Nanobody edits at the surface of a bacterial peroxiredoxin

The surface that the binder covered on its target, a bacterial peroxiredoxin, was built from strands and the helices and loops around them. It mixed glutamates and other charged side chains with aromatic rings and glycines, whose lack of a side chain leaves the backbone accessible. All structures and binding outcomes described here came from computation, with no experimental measurement behind them.

Target sequence: MMENNKKMLVFCGSDDPSKSFPPFMLGCGAQAMDMELTLFFTLSGLNIIRRGYAERIQLPGAPKTLPEFLQIAKENGARFIACSAAFPILGIKGDDFIEGVEYGGIAEFVSLAEEADVVLTFC

Starting nanobody (VHH) sequence: QVQLVESGGGLVQPGGRLRLSCAASGFTFSTYTMQWYRQSPGTERELVAAISSRGLYTDYGDSVKGRFTISRDNAKTTVYLEMNSLKPEDTATYYCSAVLRGRTYWGRGTQVTVSS

In silico complex, binder last:
Amino acid sequence: MMENNKKMLVFCGSDDPSKSFPPFMLGCGAQAMDMELTLFFTLSGLNIIRRGYAERIQLPGAPKTLPEFLQIAKENGARFIACSAAFPILGIKGDDFIEGVEYGGIAEFVSLAEEADVVLTFC
Amino acid sequence: QVQLVESGGGLVQPGGRLRLSCAASGFTFSTYTMQWYRQSPGTERELVAAISSRGLYTDYGDSVKGRFTISRDNAKTTVYLEMNSLKPEDTATYYCSAVLRGRTYWGRGTQVTVSS
């Protein structure tokens, strides 16, 4: 049983390419170093995990597409948590997300952050 | 071994009520989001409801909002779906699911049939 791996929590509040790619570049890197990764999506950052939306978020020169990064993080066991409090703001329905998305809010983020070894914020 | 076991389905008249239960084992239940999905023949599974690990946040599919209530009891490792004002279009197999670090686990499902 793998226990006590360091934990990285990443707050993803924006779908701007300069703010949506680094969470995965750093997060997938953390997974390669045996860290447990959790990504928390809110505000326009929720668009990153909406069906068909990540394909539209492009960063010229990036080594991978955002959908490829999403798949890698997911295959390596990342948690993707959607902040349900932001759904009305974006007009998002709960079934609009890619497979494997969890639901949470501020309480879940604060609890995760309290136990995280590294917390990164992209807004 | 992750196990999700649904119960409480059955035949009910339009306007009726049912309460589904999903007994979970094989993982740290209180850490993870729990969900209910449903599927009718010839359709894709659709999200019915989701509940956060602490039970503080919920979300519902548009067609069930206001009629269905998801809840959880972390001490009993059980998630519930209270279904009120049932309609024929709610007829489906209902599945409990959990997302554990990128993998979705499914129960076997329980049949709900709403018919006069």
């Amino acid at each position: 049983m793998m226990e006590n791996n360091k934990k990285m929590l990443v707050f993803c509040g924006s779908d701007d390419p300069s703010k949506s790619f680094p969470p995965f570049m750093l997060g997938c890197g953390a997974q390669a170093m045996d860290m447990e990764l959790t990504l928390f999506f809110t505000l326009s950052g929720l668009n990153i995990i909406r069906r068909g939306y990540a394909e539209r978020i492009q960063l010229p020169g990036a080594p991978k597409t955002l959908p490829e990064f999403l798949q890698i993080a997911k295959e390596n066991g990342a948690r993707f948590i959607a902040c349900s409090a932001a759904f009305p703001i974006l007009g998002i329905k709960g079934d609009d997300f890619i497979e494997g998305v969890e639901y949470g809010g501020i309480a879940e983020f604060v609890s995760l952050a309290e136990e995280a070894d590294v917390v990164l914020t992209f807004c | 071994q992750v196990q999700l076991v649904e119960s409480g389905g059955g035949l009910v008249q339009p306007g009726g009520r049912l309460r589904l239960s999903c007994a979970a084992s094989g993982f740290t239940f209180s850490t993870y989001t729990m969900q209910w999905y449903r599927q009718s023949p010839g359709t894709e599974r659709e999200l019915v409801a989701a509940i956060s690990s602490r039970g503080l946040y919920t979300d519902y599919g548009d067609s069930v909002k206001g009629r269905f209530t998801i809840s959880r009891d972390n001490a009993k490792t059980t998630v519930y779906l209270e279904m009120n004002s049932l309609k024929p279009e709610d007829t489906a197999t209902y599945y409990c699911s959990a997302v554990l670090r990128g993998r979705t686990y499914w129960g076997r499902g329980t049949q709900v049939t709403v018919s006069s």

Numbering is sequential along each chain, and CDR1, CDR2 and CDR3 denote the binder's recognition loops. Each trial edited the best binder so far, called the parent sequence, and was compared with it.

1. The first trial put aspartate in place of Thr31 in CDR1 and tyrosine in place of Leu56 in CDR2. The threonine's backbone had hydrogen-bonded to target Arg79, while the leucine had grazed target Ala107. If tested, the variant was expected to come out behind the parent sequence. No reliable pose emerged, so contacts could not explain the loss.

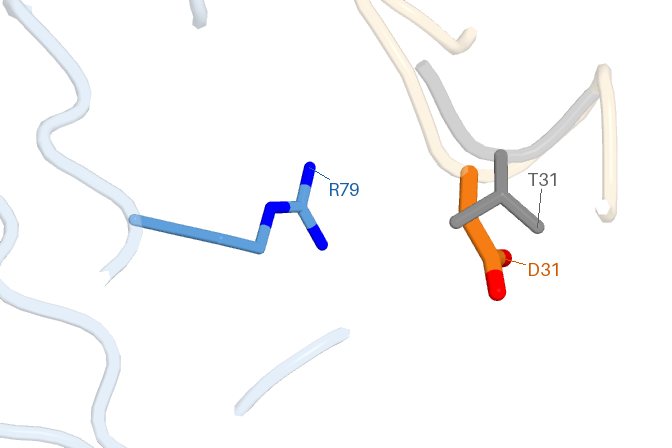
Aspartate in place of binder Thr31 near target Arg79, with the old side chain gray, the new one orange and target residues blue. Dashes in these pictures mark polar contacts in a single prediction; some don't hold up in repeat predictions, and the text doesn't count them.

2. Leucine in place of Tyr57 in CDR2 accompanied aspartate in place of Thr104 in CDR3. The tyrosine had covered target Gly104, Gly105, Ala107 and Glu108 and hydrogen-bonded to the backbone of Ile106 and Ala107; the threonine had skimmed target Glu99 and Gly100. For this variant, expected binding was far weaker than that of the parent sequence. Its placement was uncertain, but leucine may have fitted poorly, or target Glu99 may have repelled the aspartate.

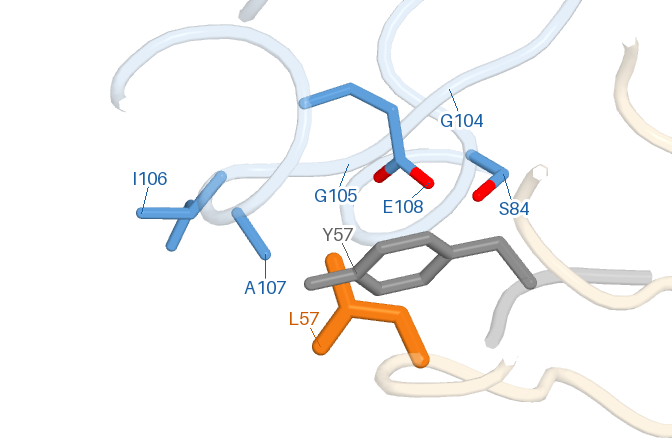
Leucine in place of binder Tyr57, with target Ser84 and Gly104 through Glu108.

3. Isoleucine in place of Leu56 altered only the CDR2 residue that had lightly touched target Ala107. Predicted binding deteriorated relative to the parent sequence. No dependable pose was found, and the marginal original contact offered little explanation. The loop itself may have been sensitive to side-chain shape here.

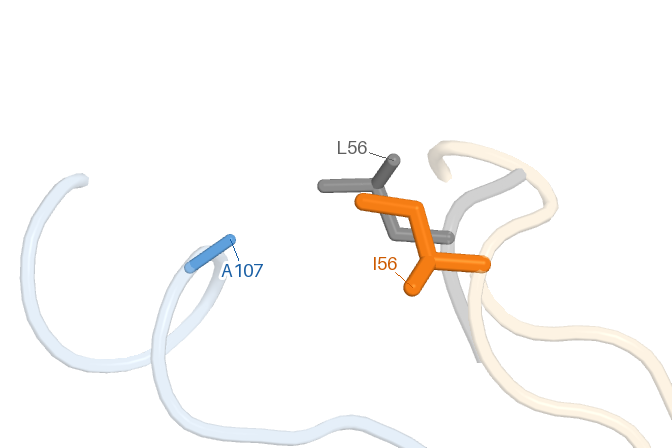
Isoleucine in place of binder Leu56, beside target Ala107.

4. Serine in place of Asp59 in CDR2 was paired with glycine in place of Arg101 in CDR3. The aspartate had met target Phe87 and hydrogen-bonded to the Gly94 backbone. The arginine had lain against target Arg79, with a salt bridge to Glu36 and a hydrogen bond to the Gly77 backbone. The computed consequence for complex formation was a large loss. Although the variant could not be placed reliably, removal of the salt bridge plausibly contributed.

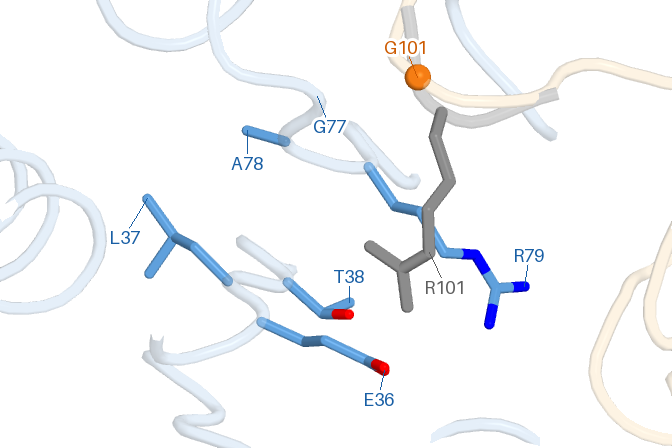
Glycine in place of binder Arg101, with target Glu36, Gly77 and Arg79.

5. This trial combined isoleucine in place of Thr33 in CDR1 with threonine in place of Ser53 in CDR2. Thr33 had nestled against target Glu102 and Tyr103, hydrogen-bonding to both, whereas Ser53 had scarcely reached target Glu108. The predicted outcome was a loss of binding. The new contacts were unresolved, but isoleucine is larger than threonine and lacks its hydroxyl, which may have suited this polar site badly.

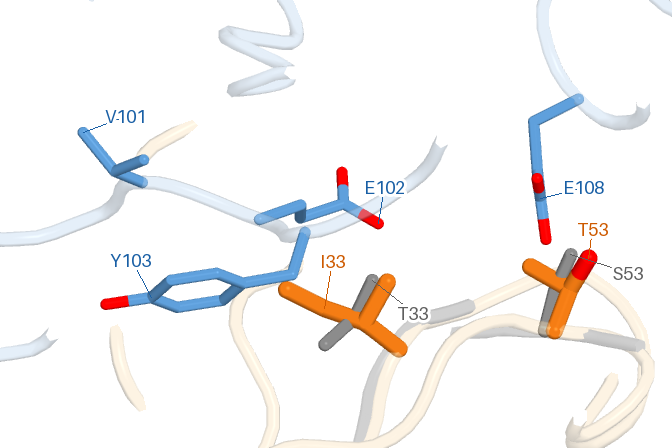
Isoleucine in place of binder Thr33 and threonine in place of Ser53, laid onto the parent pose near target Glu102, Tyr103 and Glu108.

6. Valine in place of Ser52 in CDR2 came with tryptophan in place of Gly102 in CDR3. The serine had hydrogen-bonded to target Glu108, and the glycine had brushed target Lys74 and Ala78. The variant was modelled as a weaker binder than the parent sequence. With no trustworthy pose, the missing hydroxyl and the added bulk both remained possible causes.

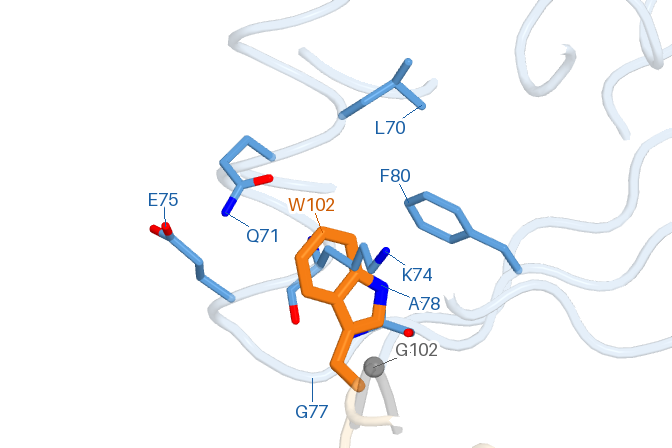
Tryptophan in place of binder Gly102, laid onto the parent pose near target Lys74, Glu75 and Ala78.

7. The edits were lysine in place of Tyr32, a CDR1 residue resting on target Arg79, and arginine in place of Ser52, the partner of target Glu108. If tested, this pair was expected to fall far behind the parent sequence. No clear pose resulted. Lysine may have been repelled by target Arg79, and arginine, despite complementing glutamate in charge, may have been too long for the serine's space.

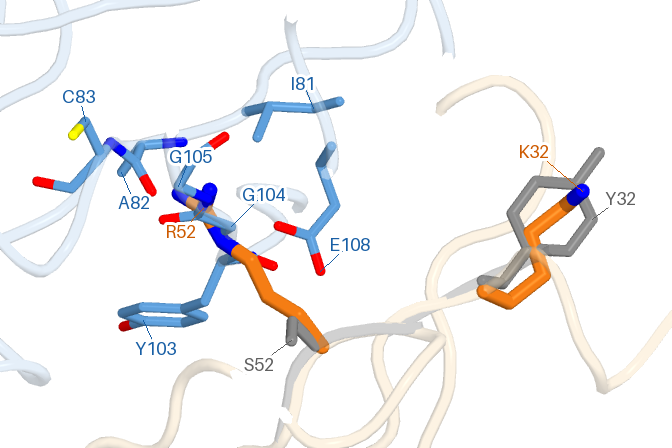
Arginine in place of binder Ser52 and lysine in place of Tyr32, laid onto the parent pose with target Tyr103, Gly104 and Glu108.

8. Asparagine in place of Arg54 in CDR2 was tried with threonine in place of Val99 in CDR3. The arginine had made glancing contact with target Glu108 and Ser111; the valine had packed against target Gly100 and Glu102. For this variant, much weaker binding was expected than for the parent sequence. Its geometry was uncertain, though a polar group at the valine's packing site may have been costly.

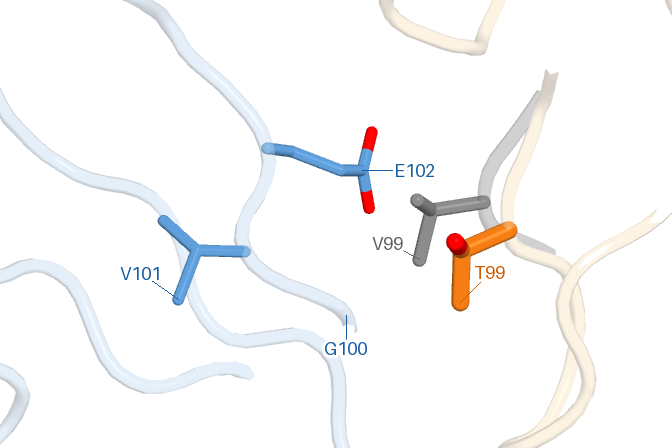
Threonine in place of binder Val99, laid onto the parent pose beside target Gly100, Val101 and Glu102.

9. Leucine in place of Arg54 and alanine in place of Tyr57 both fell in CDR2. The arginine had hardly engaged target Glu108 and Ser111, while the tyrosine had spanned target Gly104 through Glu108. Predicted binding improved greatly, and the variant became the parent sequence. Leu54 packed against target Ala107 and Glu108, its backbone hydrogen-bonding to the latter, and Ala57 retained contact with target Gly104. Removing the ring may have let the loop settle with leucine as a nonpolar contact, but neither edit was isolated.

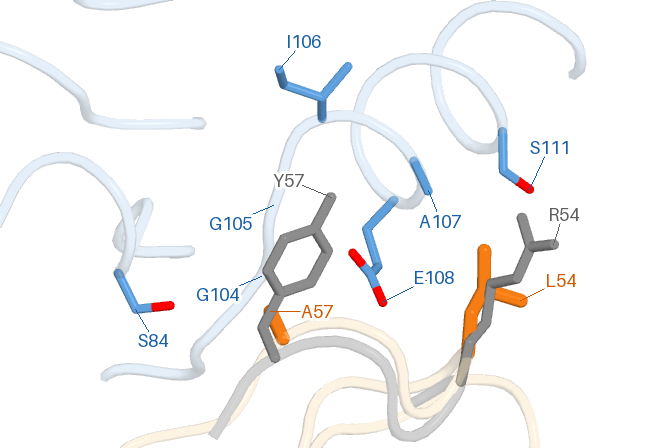
Alanine in place of binder Tyr57 and leucine in place of Arg54, with target Gly104, Ala107, Glu108 and Ser111.

10. Histidine in place of Asp59 was combined with isoleucine in place of Gly102. The aspartate now rested against target Phe87 and Tyr103, and the glycine just reached target Lys74 and Ala78. The modelled consequence for complex formation was a loss. His59 kept target Phe87 and hydrogen-bonded to the Gly94 backbone but left Tyr103, while Ile102 met target Glu75. Binder Leu47 and Leu56 also gained packing, so the contacts did not readily explain the decline.

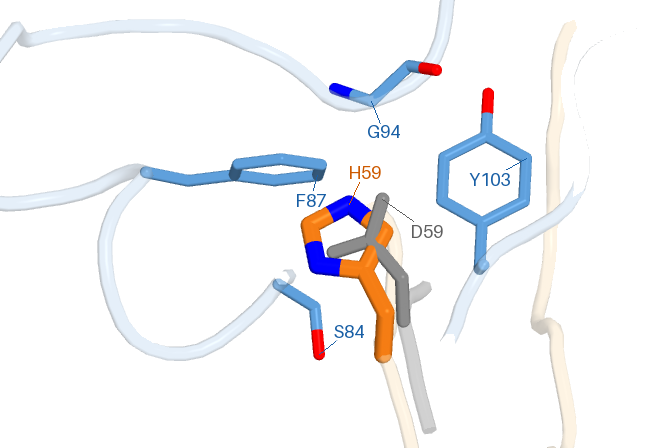
Histidine in place of binder Asp59, with target Ser84, Phe87, Gly94 and Tyr103.

11. Histidine in place of Thr33 accompanied threonine in place of Val99. Both original residues had contacted target Glu102, with Thr33 also bonding to the backbone of target Tyr103 and Val99 touching target Gly100. The predicted outcome was a large loss of binding. No reliable pose was obtained; the histidine ring may have crowded the strand, and the new threonine may have packed less well.

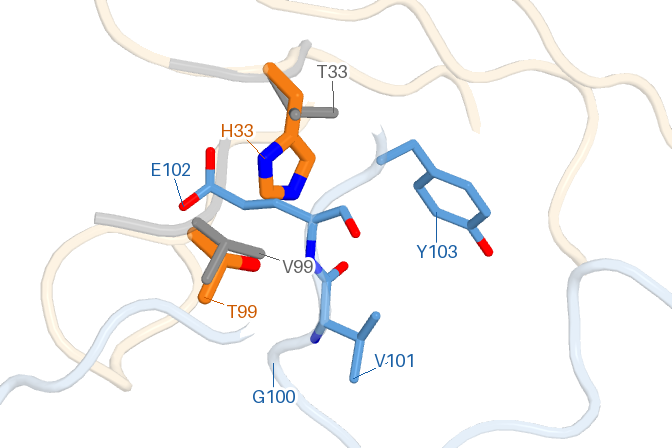
Histidine in place of binder Thr33 and threonine in place of Val99, laid onto the parent pose along target Gly100 through Tyr103.

12. Threonine in place of Val99 was then tried alone, where valine had lain against target Gly100 and Glu102. This variant was predicted to be a far weaker binder than the parent sequence. Thr99 kept the contact with target Gly100 but lost Glu102. Since the two side chains have similar shapes, exchanging a methyl for a hydroxyl was the likely problem, perhaps because a hydroxyl is costly to shield from water without a bonding partner.

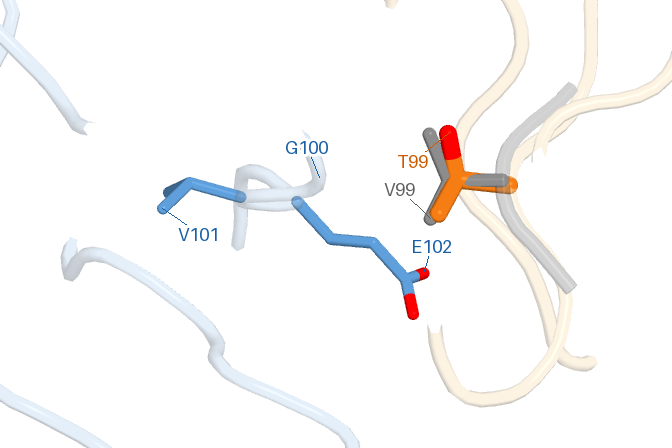
Threonine in place of binder Val99, with target Gly100, Val101 and Glu102.

13. Glycine was put in place of both Ser53, which had grazed target Glu108, and Arg101, which had paired with target Glu36 and leaned on Gly77 and Arg79. If tested, the variant was expected to trail the parent sequence. Gly53 remained peripheral, and Gly101 made only faint contacts. The lost salt bridge and packing probably outweighed a hydrogen bond regained between binder Asp59 and the backbone of target Gly94, although added loop flexibility could also have mattered.

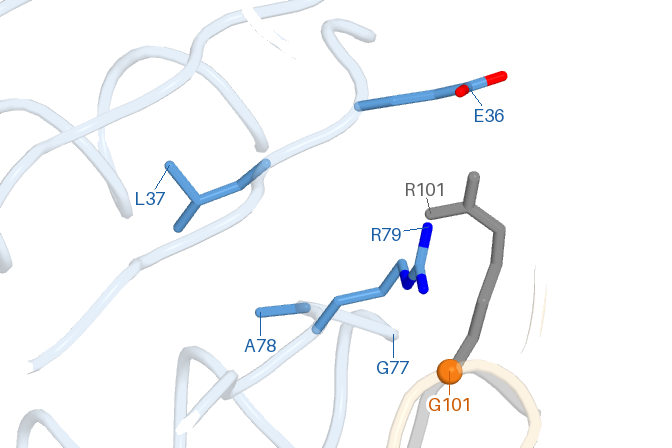
Glycine in place of binder Arg101, near target Glu36, Gly77, Ala78 and Arg79.

14. Serine in place of Thr33 removed a methyl group from a residue that had packed against and hydrogen-bonded to target Glu102 and Tyr103. For this variant, expected binding was far stronger, and it became the parent sequence. Ser33 gave up the packing and side-chain bond with target Glu102 but kept its backbone bond there and its contacts with Tyr103. Binder Gln35 gained packing on target Tyr103, as did binder Ser52 on target Gly104. The smaller side chain probably let these neighbours seat more closely while preserving a hydroxyl.

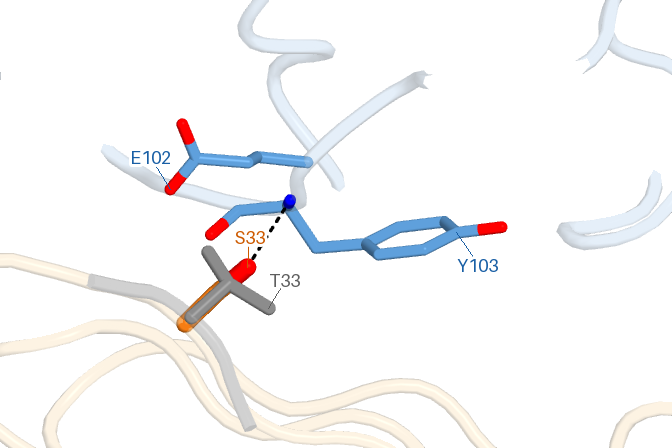
Serine in place of binder Thr33, beside target Glu102 and Tyr103.

15. Leucine in place of Ala57 enlarged the side chain lying on target Gly104. Predicted binding deteriorated sharply relative to the parent sequence. Leu57 met target Tyr103 instead, binder Ser33 lost its backbone bond to target Glu102, and the packing just gained by binder Gln35 and Ser52 disappeared. The branched side chain seemed to shift the binder out of its close fit, despite a new contact between binder Tyr32 and target Glu102.

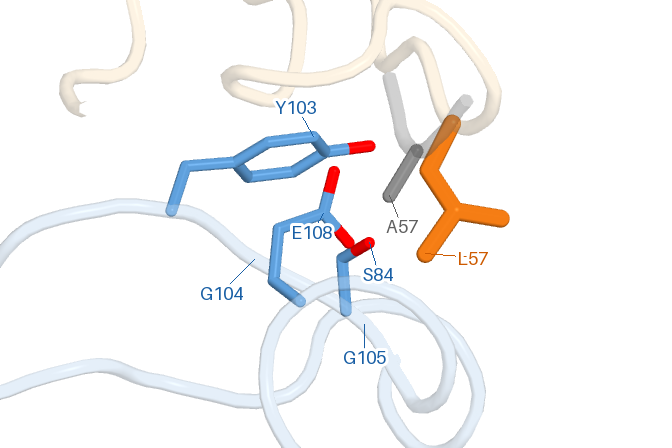
Leucine in place of binder Ala57, with target Ser84, Tyr103 and Gly104.

16. Phenylalanine was introduced in place of both Ser33 and Arg101. The serine had hydrogen-bonded to target Glu102 and Tyr103, and the arginine had engaged target Glu36 and Gly77. The computed consequence for complex formation was a severe loss. The pose was undetermined, but phenylalanine supplies neither a hydroxyl nor a charge, so either polar site may have suffered.

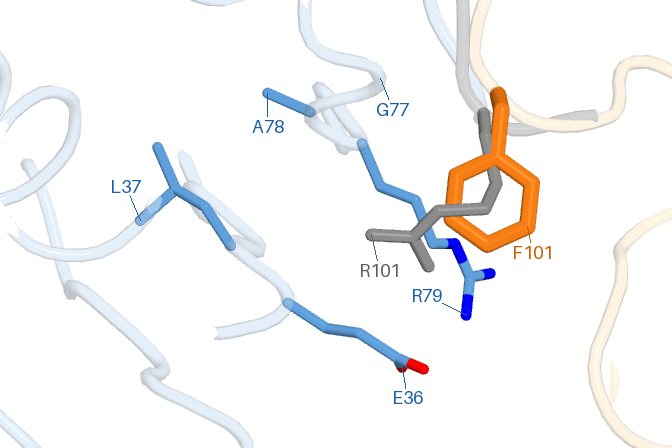
Phenylalanine in place of binder Arg101, with target Glu36, Gly77 and Arg79.

17. Tyrosine was put in place of both Leu54, which had covered target Ala107 and Glu108, and Arg101, the partner of target Glu36 and Gly77. The predicted outcome was a loss of binding. Tyr54 kept the leucine's contacts and added a hydrogen bond to target Ser111, while binder Ser53 gained bonds to target Glu108. Tyr101 rested on target Gly77 and Arg79 without the arginine's salt bridge or hydrogen bond, and binder Ser33 lost its backbone bond to target Glu102. These losses presumably outweighed the additions in CDR2.

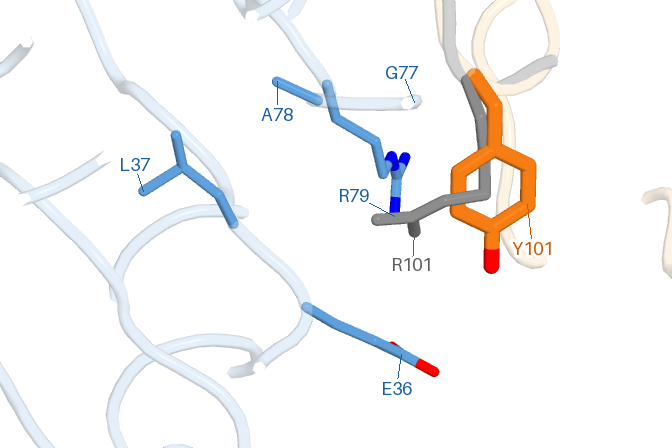
Tyrosine in place of binder Arg101, with target Glu36, Gly77 and Arg79.

The best design overall came from trial 14 and carried serine in place of Thr33, leucine in place of Arg54 and alanine in place of Tyr57. Its interface was modelled with confidence, and it was predicted to bind far better than the starting nanobody.

Final sequence: QVQLVESGGGLVQPGGRLRLSCAASGFTFSTYSMQWYRQSPGTERELVAAISSLGLATDYGDSVKGRFTISRDNAKTTVYLEMNSLKPEDTATYYCSAVLRGRTYWGRGTQVTVSS

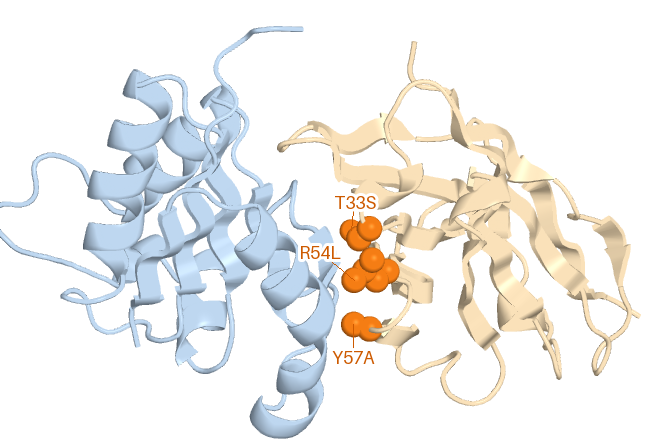
The final complex, with the target pale blue, the binder pale orange and side chains that differ from the start as orange spheres.

Taken together, the predictions favored a close fit along target Gly100 through Glu108. At binder position 33 they preferred a small hydroxyl-bearing residue, serine, against target Tyr103. At position 57 they preferred alanine to leucine over target Gly104, and at position 99 nonpolar valine to threonine against target Gly100 and Glu102. Single edits supported each of these preferences, as they did keeping binder Leu56 over isoleucine.

Evidence for the other positions came from paired edits and was less direct. It favored nonpolar Leu54 on the helix bearing target Ala107 and Glu108, small polar Ser52 bonded to target Glu108, and positively charged Arg101 opposite target Glu36. Binder Tyr32 on target Arg79 and binder Asp59 on target Phe87 were also retained. The predictions argued against bulk at binder position 33, leucine at 57, a hydroxyl at 99 and loss of the charge at 101, and they did not reward extra contacts at the rim when established ones were given up.